The target is the Trp repressor.

Target sequence: MKRRSLEPLQPRAQAEEGLCRALLAMRDVGEMRAFLRDLCTPAEVEALVDRWSVVPHLLAGTPYREIHDLTAVSITTVGRVARYLNQGNGGYLAAAARAQQSRKPRRAADASIEPGLSCRAADAKAKPDKPRRAAQVRA

Starting antibody Fv, with each chain numbered sequentially: VH: QVQLVQSGAEVKKPGASVKVSCKASGYTFIFAGIHWVRQAPGQGLEWMGWIHPWYDRTNYAQKVQGRVTMTADTSTSTAYMDLRSLRSDDTAVYYCARSQFLLLIEVWGQGTTVTVSS VL: DIVMTQTPLSLSVTPGQPASISCKSSQSLLDFDGKNKLYWYLQKPGQPPQLLIYEASNRFSGVPDRFSGSGSGTDFTLKISRVEAEDVGIYYCMQYVQFPLTFGQGTKVEIK

Predicted starting complex, target first:
């Protein structure tokens, strides 16, 4: 990332909060998709989607080698998301829990059907469980 | 508190099927995978497979591929292992166990004894 | 499949004496995050397995500090600094770097 030659008028934290408020103003997936596509390059959107798609697999205890094979997400990205789930800011866990609450659940009767269409994370159904061994992992 | 409670012991004849249940409580069921591990009398632990409740995906050990079906019922927070075409060497204690992020398996069911005899 | 080989398969230990169990894997267990996905379990008589050590060297919550794990790559060791009567059972190493998950053959630890 190149350093800018001028300092912005707002402190970085205040500018970041402004962006967060704009994101929160979106009313549905359609508005959110439009905003992300205006805000980001196609490559930036792809990177965000890749990171998010890994989260449900990590929550379930999928081996990292298999996550790479299932999602085509780079091994570096898988490892990075795993570290942030363990010792990050809690954002991935919060998003997973709330995304599941806002969508209509799919019935478990399809559990035996080949899941080839379900590997992207947008259809996540659940809240993350908080691990009791986090203190030992985080120490 | 996180618990996995399994169905009771089963006695079966060769060629029959068995379906063992594993009821989960104390956590969000679809955020954790469920492994099935068995142990024949006097033998070590043998992994049988795993189910990803969020994506309804499974991975089975080659030895039981084609005879096993693992399912999960999210409405009852219960995982199932159905083993078909039973043979005498399927006699074992069958455990379910939960996995979460950091690839930890720390919570195990109490075990279900399945005896296959003629 | 990753083959896990434990040695010895049986130990008879005088109470208060140390014990050491080796686990070797046919492939490296070092994963994308720089952690070795090797786990140690104790199965006491009549009980399901219980987790002792995760990621090769971290004691699980509630595990006494007389248990320690070490090693990297393909060679791992579990040590018990002073064996107590409650430590009797079968010890297993396990890898979780890839499916299928695989266990060592087990090491039976007895008090003599």
């Amino acid at each position: 990332m190149k350093r800018r030659s001028l300092e912005p008028l707002q402190p970085r934290a205040q500018a970041e909060e402004g962006l967060c408020r704009a994101l929160l103003a979106m009313r549905d997936v359609g508005e959110m998709r439009a905003f992300l596509r205006d805000l980001c390059t196609p490559a930036e959107v792809e990177a965000l989607v890749d990171r998010w798609s890994v989260v449900p697999h990590l929550l379930a205890g999928t081996p990292y080698r298999e996550i790479h094979d299932l999602t085509a997400v780079s091994i570096t990205t898988v490892g990075r998301v795993a570290r942030y789930l363990n010792q990050g800011n809690g954002g991935y866990l919060a998003a997973a829990a709330r995304a599941q609450q806002s969508r209509k659940p799919r019935r478990a009767a399809d559990a035996s059907i080949e899941p080839g269409l379900s590997c992207r994370a947008a259809d996540a159904k659940a809240k993350p469980d908080k691990p009791r061994r986090a203190a030992q992992v985080r120490a | 508190q996180v618990q996995l409670v399994q169905s009771g012991a089963e006695v079966k004849k060769p060629g029959a099927s068995v379906k063992v249940s594993c009821k989960a409580s104390g956590y969000t069921f679809i955020f954790a995978g469920i492994h099935w591990v068995r142990q024949a009398p006097g033998q070590g632990l043998e992994w049988m497979g795993w189910i990803h409740p969020w994506y309804d995906r499974t991975n089975y050990a080659q030895k039981v591929q084609g005879r096993v079906t693992m399912t999960a019922d999210t409405s009852t927070s219960t995982a199932y292992m159905d083993l078909r075409s039973l043979r005498s060497d399927d006699t074992a204690v069958y455990y379910c166990a939960r996995s979460q992020f950091l690839l930890l398996i720390e919570v195990w069911g109490q075990g279900t004894t399945v005896t296959v005899s003629s | 499949d990753i083959v896990m080989t434990q040695t010895p398969l049986s130990l008879s230990v005088t109470p208060g004496q140390p014990a050491s169990i080796s686990c070797k894997s046919s492939q490296s267990l070092l994963d994308f995050d720089g952690k070795n996905k090797l786990y140690w379990y104790l199965q006491k008589p009549g009980q399901p397995p219980q987790l002792l050590i995760y990621e090769a060297s971290n004691r699980f919550s509630g595990v006494p500090d007389r248990f320690s794990g070490s090693g990297s790559g393909t060679d791992f060791t579990l040590k018990i600094s002073r064996v107590e009567a409650e430590d009797v059972g079968i010890y297993y190493c396990m890898q979780y770097v890839q499916f299928p998950l695989t266990f060592g053959q087990g090491t039976k630890v007895e008090i003599k």

Every structure and outcome here is a computed prediction, not a laboratory measurement.

## Light F99→R

Light F99, in CDR-L3, lies against target P63 and E66. Mutating it to arginine is expected to weaken the complex relative to the starting design, our first baseline. A salt bridge to E66 looks plausible, but the variant cannot be placed reliably. Losing the ring against the proline may be the cost.

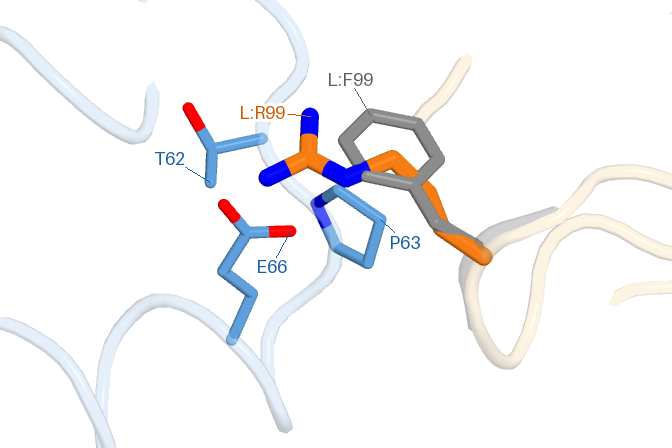
Light F99→R, overlaid on the baseline pose near target T62, P63 and E66, with the old side chain gray, the new one orange and the target blue. The close-ups each come from a single predicted structure, whose polar contacts are dashed; the text goes by what most predictions agree on, which may be fewer bonds.

## Heavy R57→K, light K37→E and Y96→W

Heavy R57 grazes target L70, and light K37 grazes Y64. Light Y96 hydrogen-bonds to the target's G61 backbone and rests on P63. Incorporating all three mutations is predicted to reduce affinity. No dependable pose emerges, though the missing tyrosine hydroxyl is one suspect.

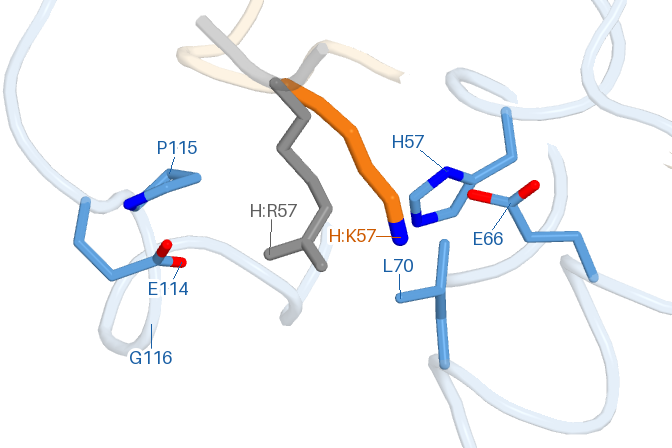
Heavy R57→K, overlaid on the baseline pose near target H57, E66 and L70.

## Heavy H52→N

Heavy H52, in CDR-H2, sits against target A60. The binder with asparagine here is predicted to outbind the baseline and takes its place. The A60 contact survives, while the pose shifts to bring heavy F31 onto target L93 and heavy W54 onto target A96. The smaller side chain probably lets these aromatic rings settle closer.

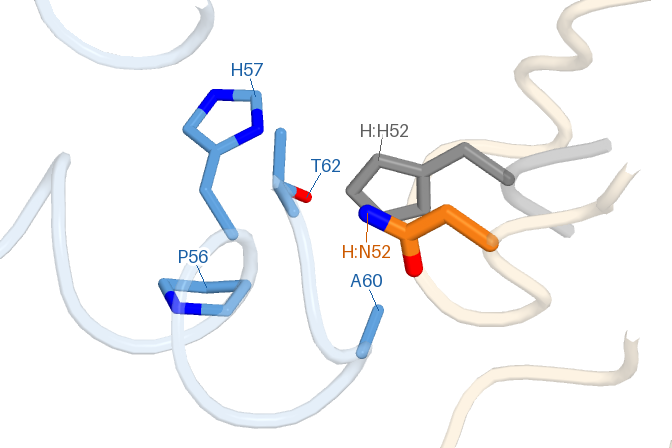
Heavy H52→N beside target P56, H57, A60 and T62.

## Heavy G33→W and L103→T, light F99→L

Heavy G33 shares a backbone hydrogen bond with target A60. Heavy L103 contacts target G61 and Y64, and light F99 covers P63 and E66. This variant gives a large predicted affinity loss, with no trustworthy pose. Tryptophan may not fit where the backbones meet, although the other two mutations also remove nonpolar surface.

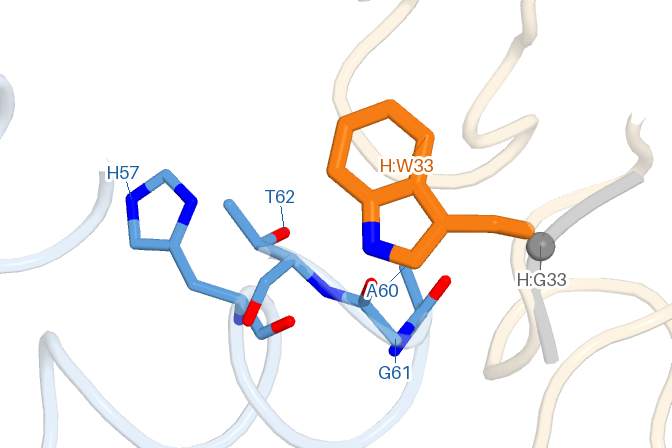
Heavy G33→W, overlaid on the baseline pose near target A60, G61 and T62.

## Heavy F101→I

Heavy F101, in CDR-H3, nestles among target L58, L59, L85 and N86. With isoleucine, the predicted outcome is essentially unchanged affinity, so the baseline stays. All four contacts persist, suggesting that this leucine-rich patch needs hydrophobic bulk but not necessarily a ring.

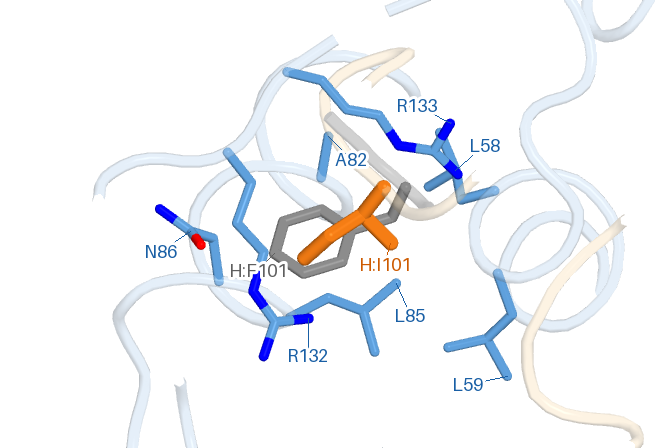
Heavy F101→I in the variant's pose, among target L58, L59, L85 and N86.

## Heavy L103→I

Further along CDR-H3, heavy L103 leans on target G61 and Y64. Isoleucine is expected to leave the complex about as stable, and is not kept. It reaches the same two residues, so this spot apparently tolerates a change in branching.

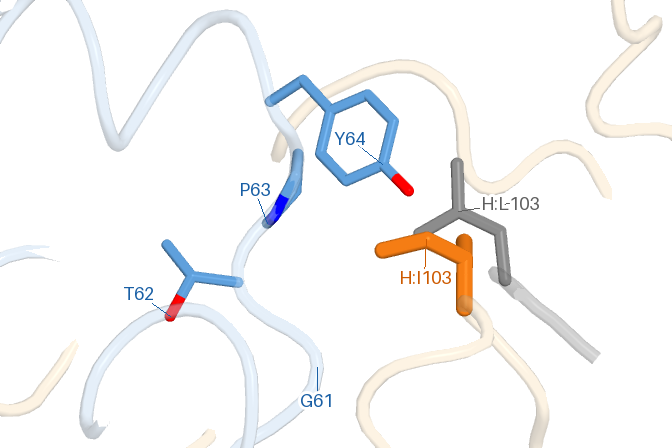
Heavy L103→I beside target G61, P63 and Y64.

## Heavy Y55→R and F101→Y, light S28→K

Heavy Y55 hydrogen-bonds to the target's S53 backbone and contacts P56 and H57. Heavy F101 occupies the leucine patch, and light S28 brushes target R65. Incorporating these mutations is predicted to make little difference to affinity, and the baseline stands.

Heavy R55 retains only target P56, and light K28 stays peripheral. Heavy Y101 holds the patch and adds backbone hydrogen bonds with target L58 and Y64, while heavy W54 gains target W52 and L59. Gains and losses may cancel.

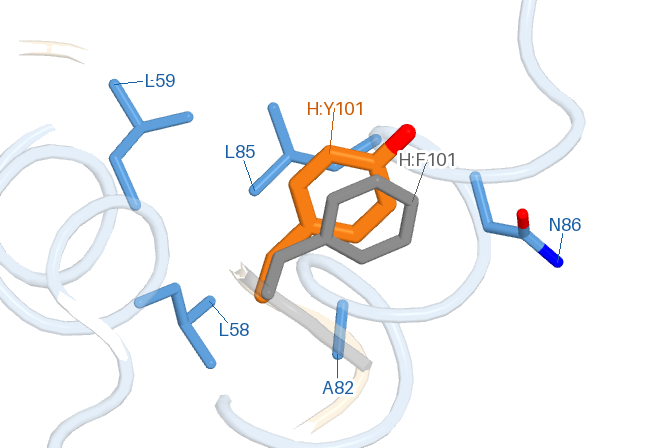
Heavy F101→Y in the variant's pose, among target L58, L59, L85 and N86.

## Heavy N52→W, light L30→Q and F99→M

Heavy N52 touches target A60, light L30 skims R65, and light F99 spans P63 and E66. The binder with these mutations is predicted to underperform the baseline.

The tryptophan adds target P56 and H57, and the glutamine's backbone bonds to R65, but the methionine gives up E66. Both contacts gained with heavy H52→N disappear, as does that of heavy W50 with target T62. Bulk at heavy 52 may displace its neighbours, though its effect is not isolated.

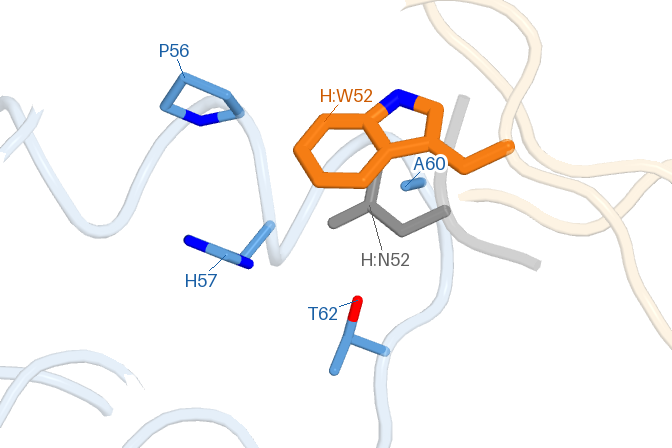
Heavy N52→W beside target P56, H57, A60 and T62.

## Heavy A32→S

Heavy A32, in CDR-H1, only just reaches target L59 and A60. The serine variant comes out level in predicted affinity and is not adopted. Its contacts are equally faint, so the hydroxyl seems to add nothing useful.

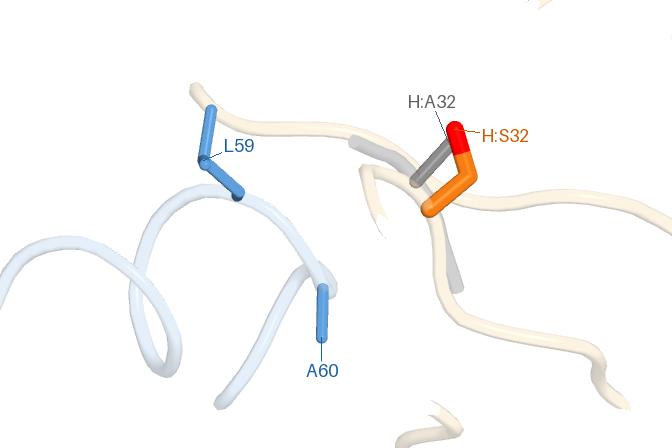
Heavy A32→S beside target L59 and A60.

## Heavy R57→I

Heavy R57, in CDR-H2, makes glancing contact with target L70. For isoleucine, the predicted outcome is a gain of affinity, making this the baseline. The new side chain merely brushes target H57, while heavy W54 picks up target W52 and heavy F31 loses target L93. The benefit may be indirect, through how the loop sits.

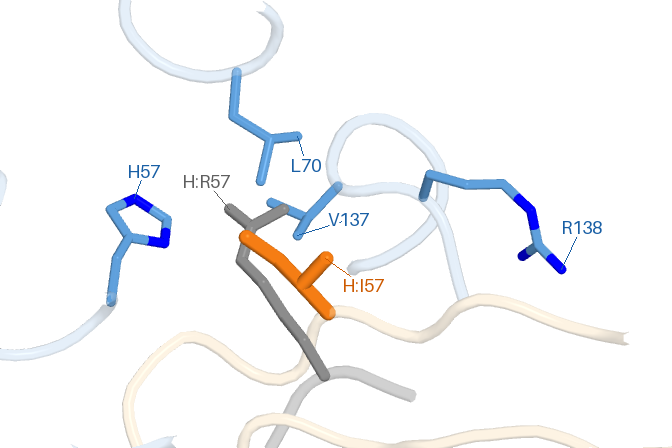
Heavy R57→I with target H57 and L70.

## Heavy W54→Y and I57→A, light Q98→K

Heavy W54 now bridges target W52, P56, A96 and A99. Heavy I57 and light Q98 lightly touch target H57 and P63, respectively. Together the mutations are expected to weaken the complex. The tyrosine keeps only P56, the alanine has no lasting contact, and the lysine remains marginal. The smaller ring probably cannot span what the indole covers, though losing the isoleucine may also matter.

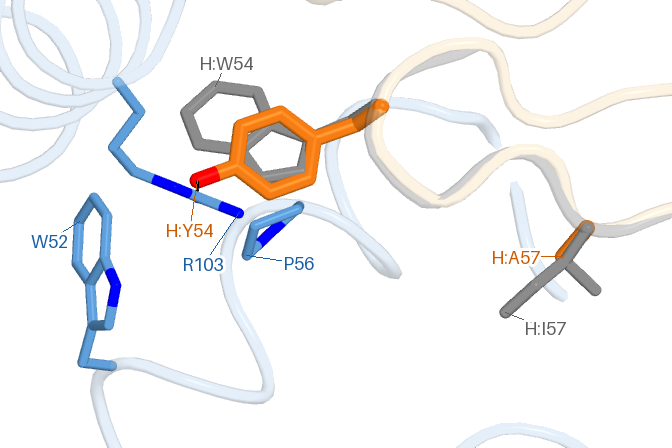
Heavy W54→Y and I57→A in the variant's pose, with target W52, P56 and R103.

## Heavy D56→Y

Heavy D56 has no consistent partner on the target. Incorporating tyrosine is predicted to leave affinity much the same, so aspartate stays. The ring meets target R106, and heavy D73 reaches target R107 and A108. These lie in a charge-rich stretch that may be too mobile to offer much grip.

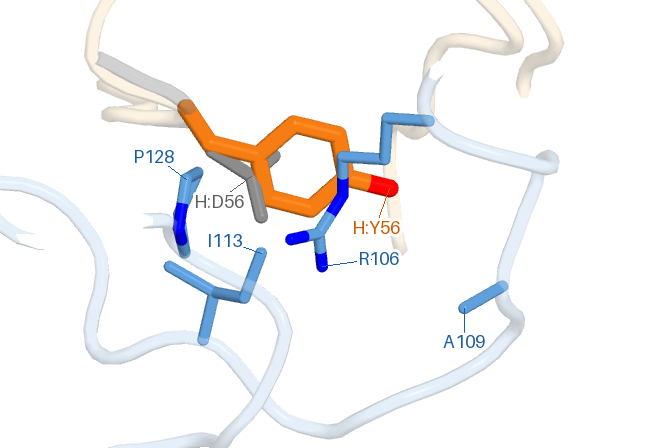
Heavy D56→Y in the variant's pose, with target R106, A109 and I113.

## Heavy T28→A, F31→L and E106→D

Heavy F31 lies across target L59, A96 and A97, whereas heavy T28 and E106 make no stable target contact. The binder with all three mutations is predicted to outbind the baseline and replaces it. Leucine keeps both alanines and releases L59, and the other two positions remain unengaged. A compact side chain may suit this helix face, but no single mutation can take the credit.

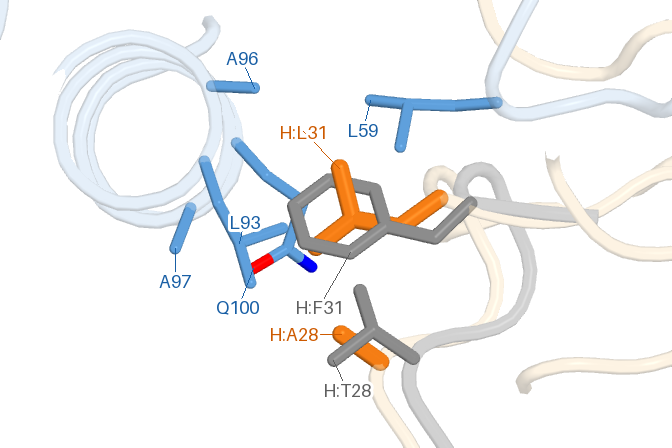
Heavy F31→L and T28→A with target L59, A96, A97 and Q100.

## Heavy L31→Y

Heavy L31 rests on target A96 and A97. The tyrosine variant shows a predicted affinity loss. Yet it hydrogen-bonds to both alanine backbones and reaches target I113, with further contacts appearing elsewhere. The contacts do not explain this result.

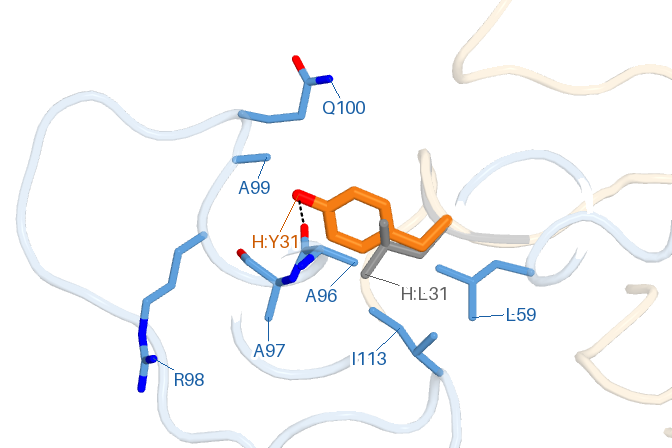
Heavy L31→Y in the variant's pose, with target A96, A97 and I113.

## Heavy L31→I, Y55→M and L103→M

Heavy L31 covers target A96 and A97, heavy Y55 engages S53, P56 and H57, and heavy L103 now contacts G61 and P63. The predicted outcome of mutating all three is a loss of affinity.

Isoleucine trades the alanines for target L59. Heavy M55 keeps its packing but lacks the hydrogen bond to target S53, while heavy M103 adds target Y64. The first two changes plausibly outweigh the third.

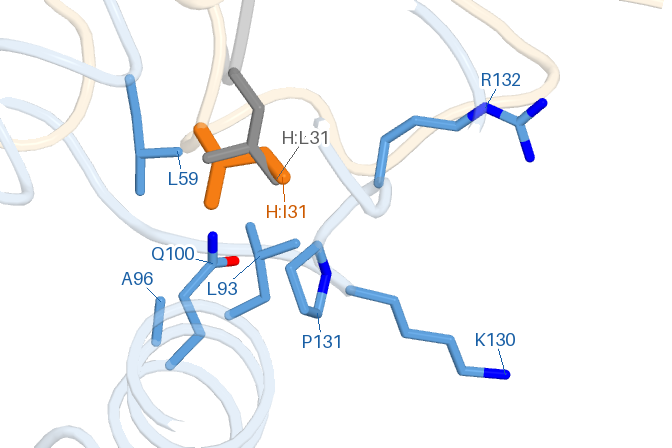
Heavy L31→I with target L59, L93, A96 and Q100.

## Heavy L31→I, G33→K and F101→H

Heavy L31 sits on the target's alanine pair, heavy G33 bonds to the A60 backbone, and heavy F101 meets target L59, L85 and N86. These mutations are expected to weaken the complex greatly, and the pose is too uncertain to read. Lysine could crowd the backbone contact, and histidine may be too polar for the leucines.

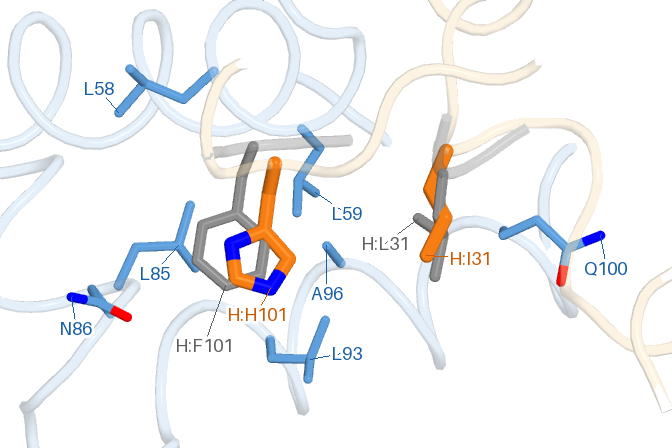
Heavy F101→H and L31→I, overlaid on the baseline pose near target L59, L85, N86 and A96.

## Heavy A32→V and W54→M, light Y96→R

Heavy A32 skims target L59 and A60, while heavy W54 contacts target W52, P56, A96, A99 and K130. Light Y96 lies over target G61 and P63, bonding to the G61 backbone. Incorporating the three mutations is predicted to reduce affinity sharply.

The valine stays marginal, the methionine reaches only target P56 and Q100, and the arginine loses the hydrogen bond and close packing. Heavy Y55 also loses its bond to target S53. Removing two aromatic anchors is the likely cause, despite a few new contacts elsewhere.

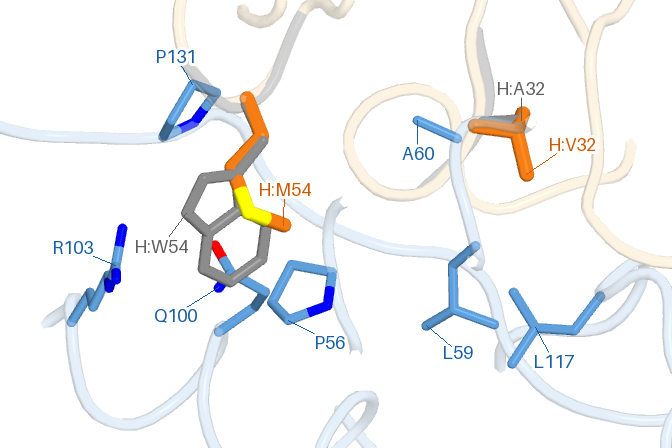
Heavy W54→M and A32→V in the variant's pose, with target P56, L59, A60 and Q100.

## What the target asks of a binder

The best design carries heavy T28→A, F31→L, H52→N, R57→I and E106→D. Its interface is confidently modelled, and it is predicted to bind far better than the start.

Final sequence: VH: QVQLVQSGAEVKKPGASVKVSCKASGYAFILAGIHWVRQAPGQGLEWMGWINPWYDITNYAQKVQGRVTMTADTSTSTAYMDLRSLRSDDTAVYYCARSQFLLLIDVWGQGTTVTVSS VL: DIVMTQTPLSLSVTPGQPASISCKSSQSLLDFDGKNKLYWYLQKPGQPPQLLIYEASNRFSGVPDRFSGSGSGTDFTLKISRVEAEDVGIYYCMQYVQFPLTFGQGTKVEIK

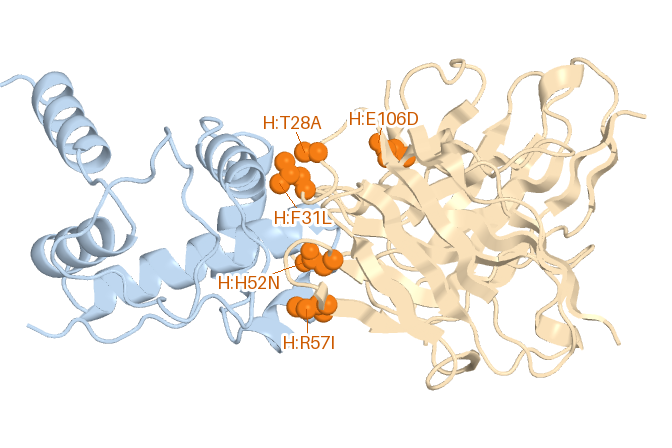
The final complex, with the target pale blue, the binder pale orange and the mutated side chains as orange spheres.

The predictions favor a close grip on the target backbone where a helix ends in a loop. Heavy G33, W50 and S99 hydrogen-bond to A60, and light Y96 to G61. Aromatic side chains flank this centre: heavy W54 across target W52, P56 and A96, heavy Y55 at S53 and H57, and light F99 on P63 and E66.

They also favor a compact asparagine at heavy 52, isoleucine over arginine at heavy 57, and leucine over tyrosine at heavy 31. Heavy 101 and 103 suit hydrophobic side chains, and each accepts isoleucine.

They argue against arginine at light 99 and, from combined mutations only, against bulk at heavy 33 or 52 and against replacing heavy W54 or light Y96. Extra contacts with the target's C-terminal stretch do not reliably raise predicted affinity, so the fit around target A60 and G61 comes first.